# Designing a minibinder against a DUF2384 protein

The target is a DUF2384 domain-containing protein from Dyella amyloliquefaciens.

Target sequence: MINAQTALRGIASEVAQANALRDKITLSSFMALEDLYPQLADLLVQQIGSRRRAAQWMCRHQWSFAGRTAYEVLAEGDESRLWDVIHDASPNLYSRDLVGE

Starting binder sequence: SEEEEEEEEIERMESQFEEIKEELEEIAEENPEIKEEVLRIVEQIEREFEFAKEEEDPDAMFMALMALKDLRLYVKKIIREQ

In silico complex, binder last:
């Protein structure tokens, strides 16, 4: 006897796996950015205030980038556009959070 | 204290969110061609922000705030190009 609860548990498992993969890629892509562009990655963390948030921000599709992610804009060579957006979006108001490590 | 610093950060995000939302609503009222779409998107972002707050997820709150700032930048750009 198959029921809806069993089917929904299967769906929930698939969604959980997709979310875990997204989190893993979010981290691994930022680690790659840190290797390829260490100064940019350091400034991103400083400006955003958190490595986790910087990693998430890099992956978000944005209106200012015509629907592209920051990774896509950077890959196209438009680093200055990235900085214009991050400067407007989140000036670092709590530098002690960064210094406190 | 860390609790006080987190509460201050959340309050600052809430204040910035409200300020930018009000600015976008004013821009929308002044620009009838984009008004309905802008207000719809603002409403969706606000639901995202409030959900993140109910979940006590400051990172998600931050992402919603960044989305609202991104919308503002985009809207100002398309108006300037008119």
């Amino acid at each position: 006897m198959i029921n809806a609860q069993t089917a929904l548990r299967g769906i929930a498992s698939e969604v959980a796996q997709a979310n875990a993969l997204r989190d893993k890629i979010t981290l691994s892509s930022f680690m790659a950015l840190e290797d390829l562009y260490p100064q940019l990655a350091d400034l991103l963390v400083q400006q955003i205030g958190s490595r986790r948030r910087a990693a998430q921000w890099m992956c978000r599709h944005q209106w200012s980038f015509a629907g592209r992610t920051a990774y896509e804009v950077l890959a196209e060579g438009d680093e200055s556009r990235l900085w214009d957006v991050i400067h407007d979006a989140s000036p670092n108001l709590y530098s002690r959070d960064l210094v406190g490590e | 204290s860390e609790e006080e610093e987190e509460e201050e950060e959340i309050e600052r995000m809430e204040s910035q969110f409200e300020e930018i939302k009000e600015e976008l609503e004013e821009i929308a009222e002044e620009n009838p061609e984009i008004k309905e779409e802008v207000l719809r998107i603002v409403e969706q972002i606000e639901r995202e922000f409030e959900f993140a707050k109910e979940e006590e997820d400051p990172d998600a709150m931050f992402m919603a705030l960044m989305a609202l700032k991104d919308l503002r930048l985009y809207v100002k750009k398309i108006i300037r190009e008119q």

Every structure and outcome here is computed, and none comes from a binding measurement.

## 1. Ile41His and Tyr74Ile

Binder Ile41 (helix 2) and Tyr74 (helix 3) both rest against target Trp63. What happens when they become histidine and isoleucine?

The pair is expected to hurt badly, so the starting binder remains the parent sequence. The variant cannot be placed reliably on the target. A more polar residue and a smaller one may cover the tryptophan poorly, though either mutation could be responsible.

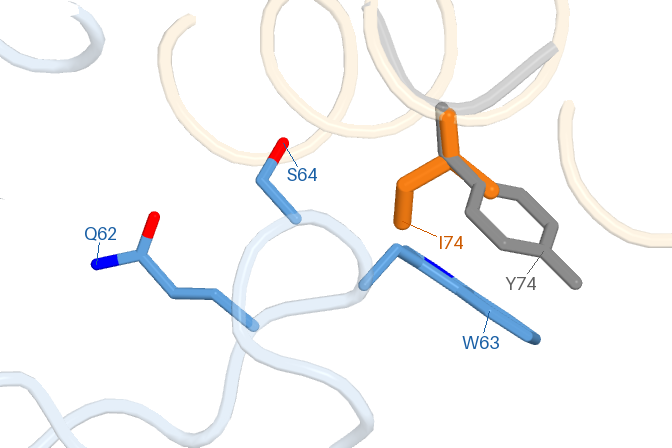
Tyr74Ile is overlaid on the parent's pose near target Gln62, Trp63 and Ser64, with the old side chain gray, the new one orange and target residues blue. Throughout, dashed lines are the polar contacts of just the one model drawn; a bond that most other predictions lack is treated as absent in the text.

## 2. Gln16Val and Glu26Arg

Neither Gln16 nor Glu26, in binder helix 1, keeps a consistent contact with the target. Does swapping them for valine and arginine matter?

Together they are expected to help, and both enter the parent sequence. Val16 only grazes target Leu98, and Arg26 finds no lasting partner, so the contacts do not explain the gain.

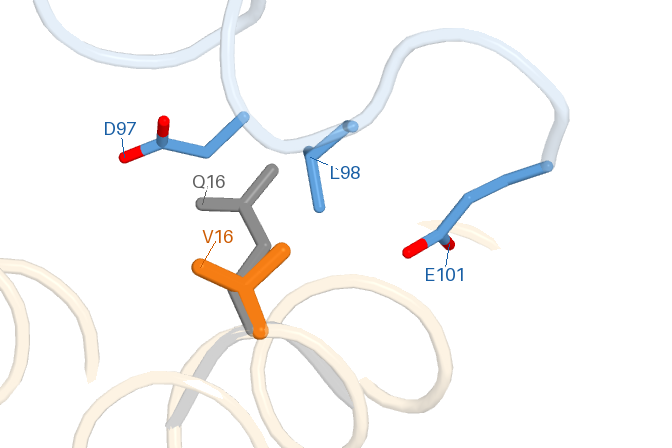
Gln16Val appears near target Asp97, Leu98 and Glu101, with the earlier binder overlaid on the variant's pose.

## 3. Met63Trp

Met63, in binder helix 3, lies against target Arg53 and Gln56. How does a tryptophan fare here?

This mutation is expected to help and is carried forward. Binder Trp63 keeps both contacts and adds target Trp57 and Arg60, while binder Met66 loses touch with that tryptophan. The broad indole ring probably covers more surface and suits its aromatic and arginine neighbours.

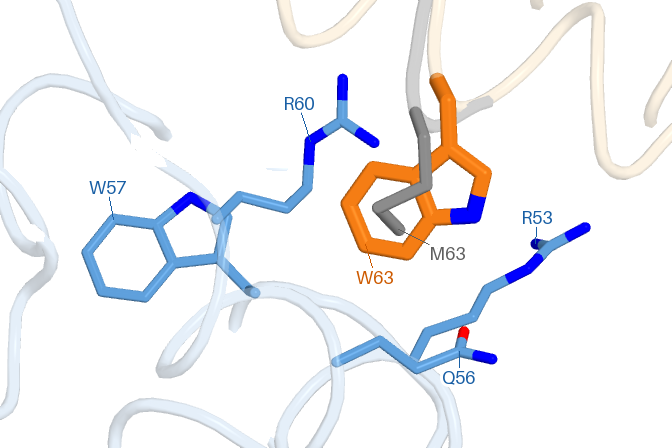
Met63Trp is shown among target Arg53, Gln56, Trp57 and Arg60.

## 4. Glu8Arg and Arg12Glu

In binder helix 1, Glu8 has no regular partner, while Arg12 leans on target Tyr94. What does reversing both charges do?

Little change is expected, and the parent sequence stays. Neither new residue holds a target contact, which suggests that the touch on Tyr94 contributes little.

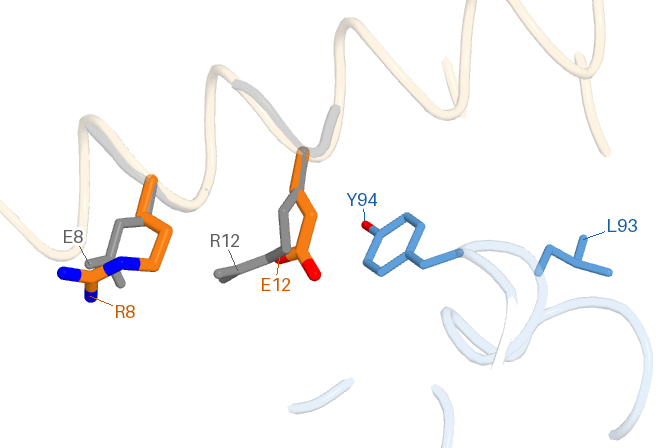
Arg12Glu and Glu8Arg are drawn with target Leu93 and Tyr94.

## 5. Glu19Gln and Asp70Glu

Binder Glu19 (helix 1) brushes target Tyr94, Ser95 and Arg96. Binder Asp70 (helix 3) sits against target Gln62 and Trp63, and forms hydrogen bonds with the backbone of target Trp63 and Ser64 and with the serine's side chain. What follows from two conservative mutations, to glutamine and glutamate?

They are expected to hurt severely and are dropped. No dependable binding arrangement emerges. Glutamate's extra carbon may push the carboxylate out of its hydrogen bonds, although this variant cannot separate the two mutations.

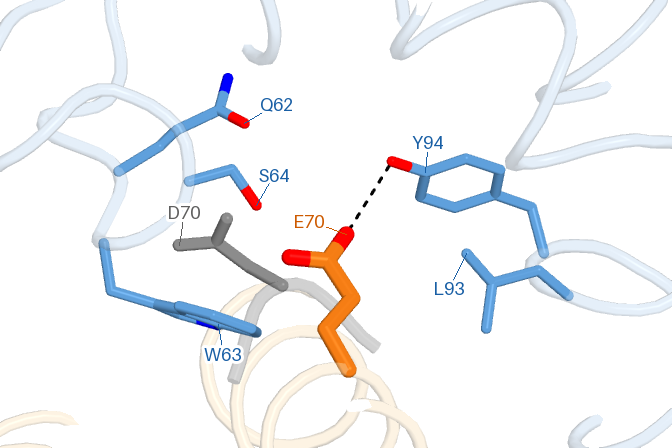
Asp70Glu is shown with target Gln62, Trp63, Ser64, Leu93 and Tyr94.

## 6. Asp59Phe

Asp59, in binder helix 3, forms salt bridges with target Arg52 and Arg53. What if an aromatic ring faces these arginines instead?

The swap is expected to hurt greatly, so Asp59 stays. The binder's placement becomes uncertain, plausibly because phenylalanine brings bulk and no negative charge to a positive patch.

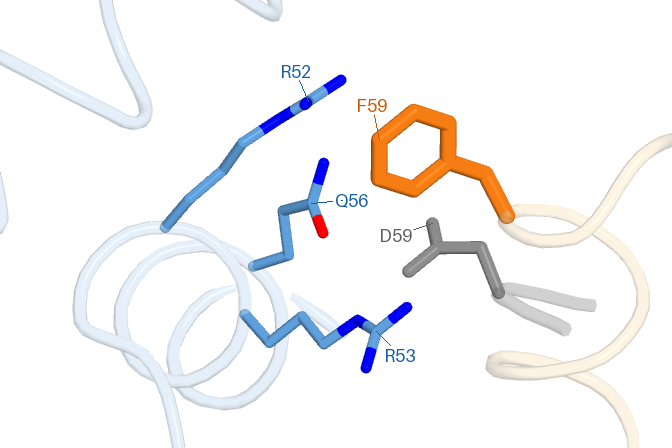
Asp59Phe appears beside target Arg52, Arg53 and Gln56.

## 7. Leu71Tyr

Leu71, in binder helix 3, touches target Trp63. How does tyrosine compare?

Tyrosine is expected to help, and it joins the parent sequence. Tyr71 meets the same tryptophan, while the binder shifts and its Ile45 loses contact with that residue. Pairing two aromatic rings may improve the fit, though the shift makes the cause hard to locate.

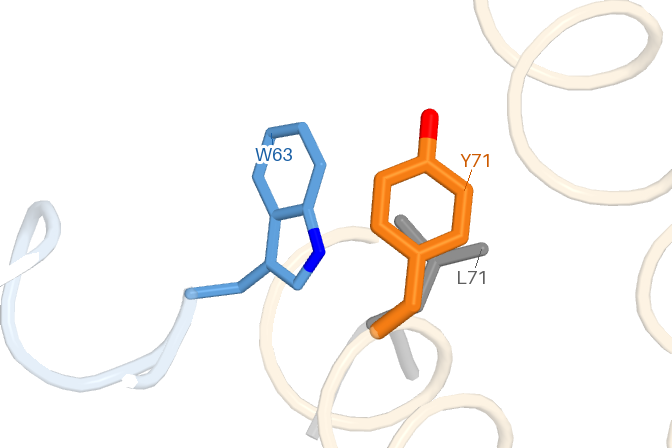
Leu71Tyr is shown next to target Trp63.

## 8. Asp70Glu

Binder Asp70 still nestles against target Gln62 and Trp63, with hydrogen bonds to target Trp63 and Ser64. What does glutamate do with no accompanying mutation?

Even alone, it is expected to hurt badly and is rejected. The variant has no convincing position on the target. Since the charge is unchanged, the site seems to depend on aspartate's shorter reach.

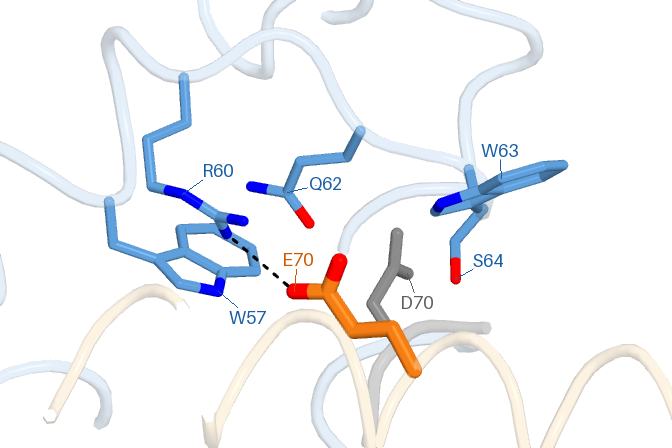
Asp70Glu is drawn among target Trp57, Arg60, Gln62, Trp63 and Ser64.

## 9. Phe62Trp and Asp70Thr

In binder helix 3, Phe62 presses on target Ile48 and Arg53, and Asp70 bonds to target Trp63 and Ser64. What comes of a larger ring at 62 and a short, polar threonine at 70?

This combination is expected to hurt heavily, and neither mutation is kept. No reliable complex is predicted. Threonine's single hydroxyl probably cannot replace a carboxylate's hydrogen bonds, and tryptophan may also crowd its neighbours.

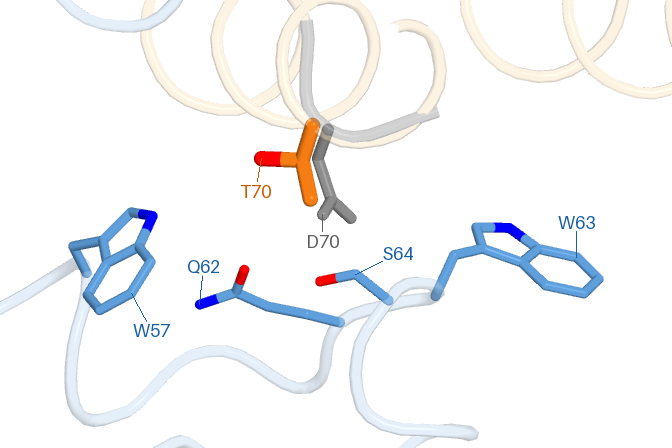
Asp70Thr appears with target Trp57, Gln62, Trp63 and Ser64.

## 10. Pro58Val and Asp70Thr

Pro58, in binder helix 3, only skims target Arg53. What if it becomes valine while threonine replaces the hydrogen-bonding Asp70?

The mutations are expected to hurt sharply, leaving the parent sequence unchanged. Placement is again uncertain. Losing Asp70 is the likelier cause, as the previous variant shares that change, but Val58 is not tested alone.

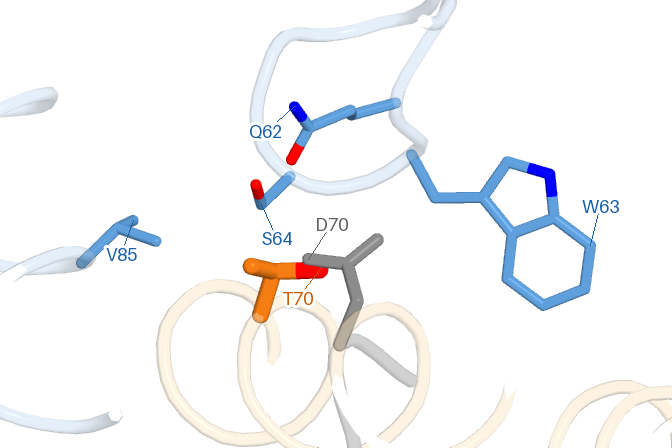
Asp70Thr is shown near target Gln62, Trp63, Ser64 and Val85.

## 11. Glu9Val and Asp70Met

Binder Glu9 (helix 1) forms a salt bridge with target Arg53 and touches target Leu98 and Val99, while binder Asp70 holds target Trp63 and Ser64. How do hydrophobic residues fare in place of both acids?

They are expected to hurt a great deal and are discarded. The binder finds no clear seat, perhaps because valine cannot form the salt bridge and methionine cannot reproduce the hydrogen bonds.

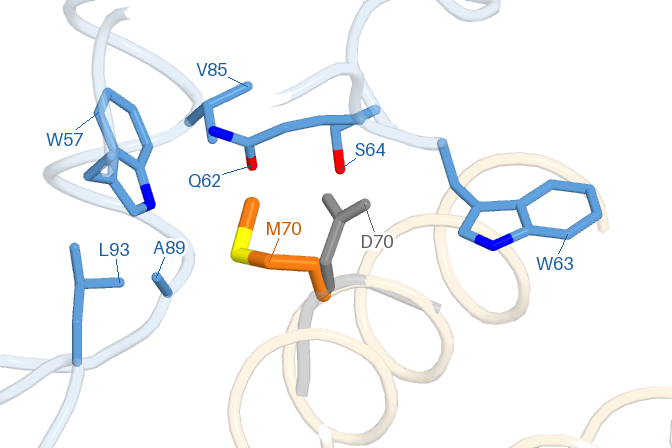
Asp70Met is overlaid on the parent's pose, with target residues including Gln62, Trp63 and Ser64.

## 12. Phe62Lys

Binder Phe62 lies against target Ile48 and Arg53. What does a long, flexible lysine do there?

Lysine is expected to hurt severely, so Phe62 remains. The variant yields no trustworthy arrangement. Likely reasons are the lost hydrophobic ring and a positive charge placed beside target Arg53.

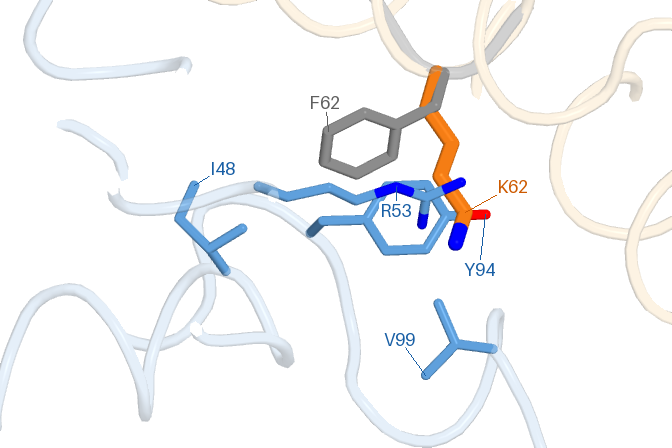
Phe62Lys is overlaid on the parent's pose near target Ile48, Arg53, Tyr94 and Val99.

## 13. Leu73Lys and Lys77Glu

In binder helix 3, Leu73 contacts target Val85 and Asp88, and Lys77 sits near target Arg81. What happens with lysine at 73 and glutamate at 77?

The pair is expected to help, and this variant becomes the parent sequence. Lys73 forms salt bridges with target Asp84 and Asp88 while still touching Val85. Glu77 pairs with target Arg81, though it also lies near the like-charged Asp84. The binder shifts, its Arg12 gaining a hydrogen bond to the backbone of target Asn92, and its Met13 and Phe62 reaching target Leu93 and Pro91, respectively. Better charge matching is a plausible reason, but neither mutation can be credited alone.

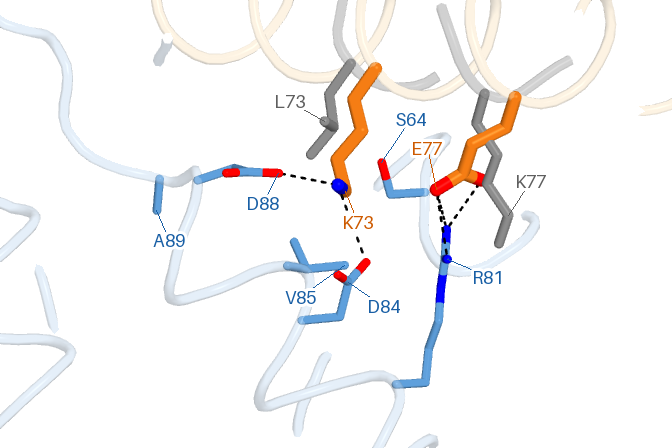
Leu73Lys and Lys77Glu are drawn with target residues including Arg81, Asp84, Val85 and Asp88.

## 14. Arg12Lys and Lys73Arg

Binder Arg12 engages target Asn92 and Leu93, while binder Lys73 meets target Asp84, Val85 and Asp88. Does it matter which positive residue sits where?

The exchange is expected to make little difference and is not adopted. Lys12 keeps only the Leu93 contact. Arg73 loses the Asp84 bridge but retains the other contacts and adds hydrogen bonds to target Ser64 and the Asp88 backbone. Binder Lys69 also gains a salt bridge to target Asp88. These gains and losses may roughly cancel.

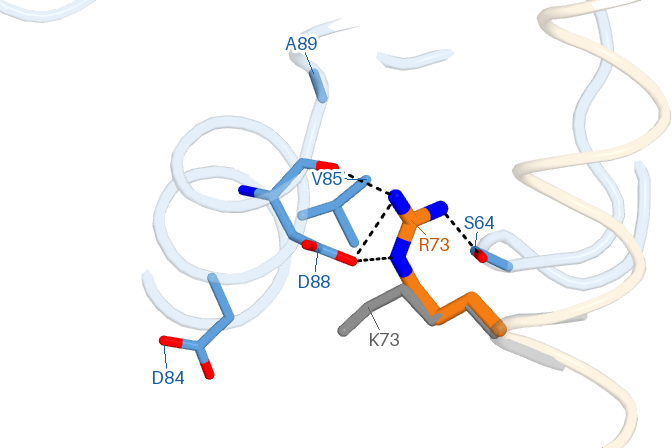
Lys73Arg appears among target Ser64, Asp84, Val85, Asp88 and Ala89.

## 15. Tyr74Val

Binder Tyr74 rests on target Trp63. What if it shrinks to valine?

This is expected neither to help nor to hurt appreciably, and Tyr74 stays. Val74 touches target Trp63 and Ser64, and binder Asp70 gains packing against that serine. Meanwhile, binder Lys73 approaches the like-charged target Arg81, and binder Arg12 loses its bond to target Asn92. A ring at 74 seems dispensable, at least with Tyr71 present.

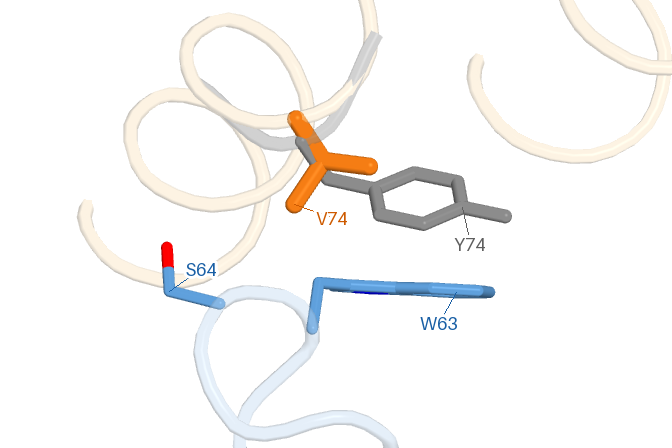
Tyr74Val is shown beside target Trp63 and Ser64.

## 16. Arg72Lys

Binder Arg72 (helix 3) pairs with target Asp88 in the starting design but has no stable partner in the current parent. What does lysine change?

Essentially no effect is expected, so the parent sequence stands. Lys72 also lacks a lasting contact, which probably explains the tolerance. Binder Arg12 gains a hydrogen bond to the backbone of target Leu93, and binder Lys69 touches target Pro91, without evident benefit.

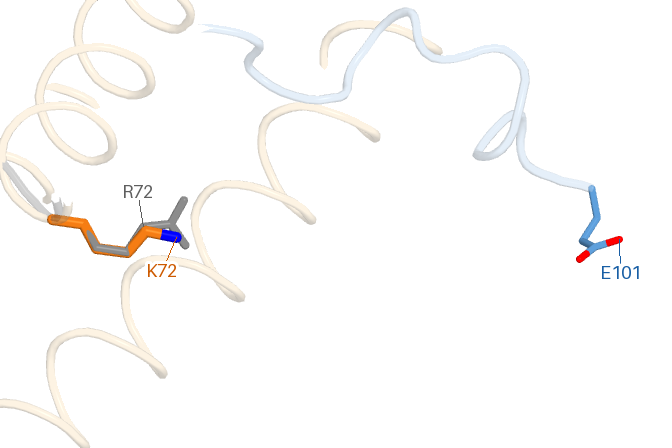
Arg72Lys is drawn with target Glu101.

## 17. Glu9Asn and Phe62Tyr

Binder Glu9 forms a salt bridge with target Arg53, and binder Phe62 sits among target Ile48, Arg53, Pro91 and Leu93. How do asparagine and tyrosine fare?

They are expected to hurt greatly and are left out. Asn9 touches target Tyr94 and makes no salt bridge, while Tyr62 loses target Ile48 and Pro91. Binder Arg12 and Lys69 lose their bonds to the backbone of target Asn92 and Asp88, respectively, and Lys69 leaves target Ala89. The missing charge, a hydroxyl in hydrophobic surroundings, or both could be responsible.

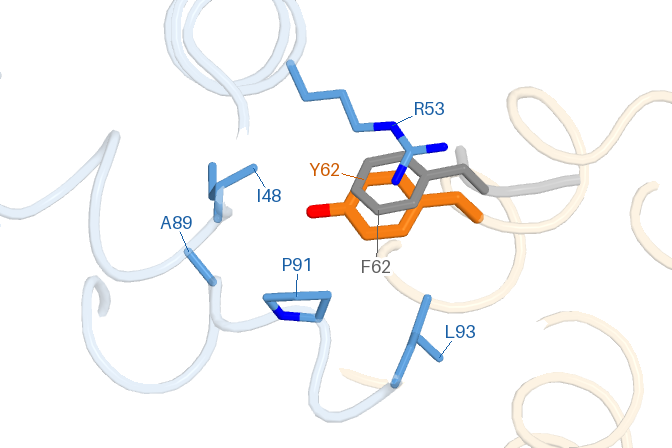
Phe62Tyr appears among target Ile48, Arg53, Ala89, Pro91 and Leu93.

## What the target wants from a binder

The best design carries Gln16Val, Glu26Arg, Met63Trp, Leu71Tyr, Leu73Lys and Lys77Glu, and is predicted to be far better than the start.

Final binder sequence: SEEEEEEEEIERMESVFEEIKEELERIAEENPEIKEEVLRIVEQIEREFEFAKEEEDPDAMFWALMALKDYRKYVKEIIREQ

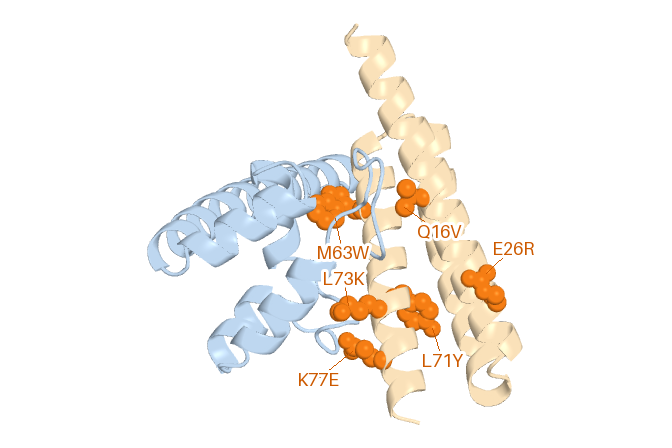
The final complex shows the target in pale blue and the binder in pale orange, with side chains that differ from the start as orange spheres.

The predictions favor an interface carried mainly by binder helix 3, with aspartate at 70 forming hydrogen bonds to target Trp63 and Ser64. They favor aromatic packing around it: binder Phe62 near target Ile48 and Pro91, binder Trp63 against target Trp57 and the nearby arginines, and binder Tyr71 on target Trp63. They also favor matched charges, with acids at binder positions 9 and 59 facing target Arg53, lysine or arginine at 73 facing target Asp88, and glutamate at 77 facing target Arg81.

Binder positions 8, 12, 72 and 74 appear to tolerate some change. The changes predicted to be worth avoiding are replacing Asp70, even with glutamate, putting a hydrophobic ring at 59 or a positive charge at 62, and pairing Ile41His with Tyr74Ile or Glu9Asn with Phe62Tyr.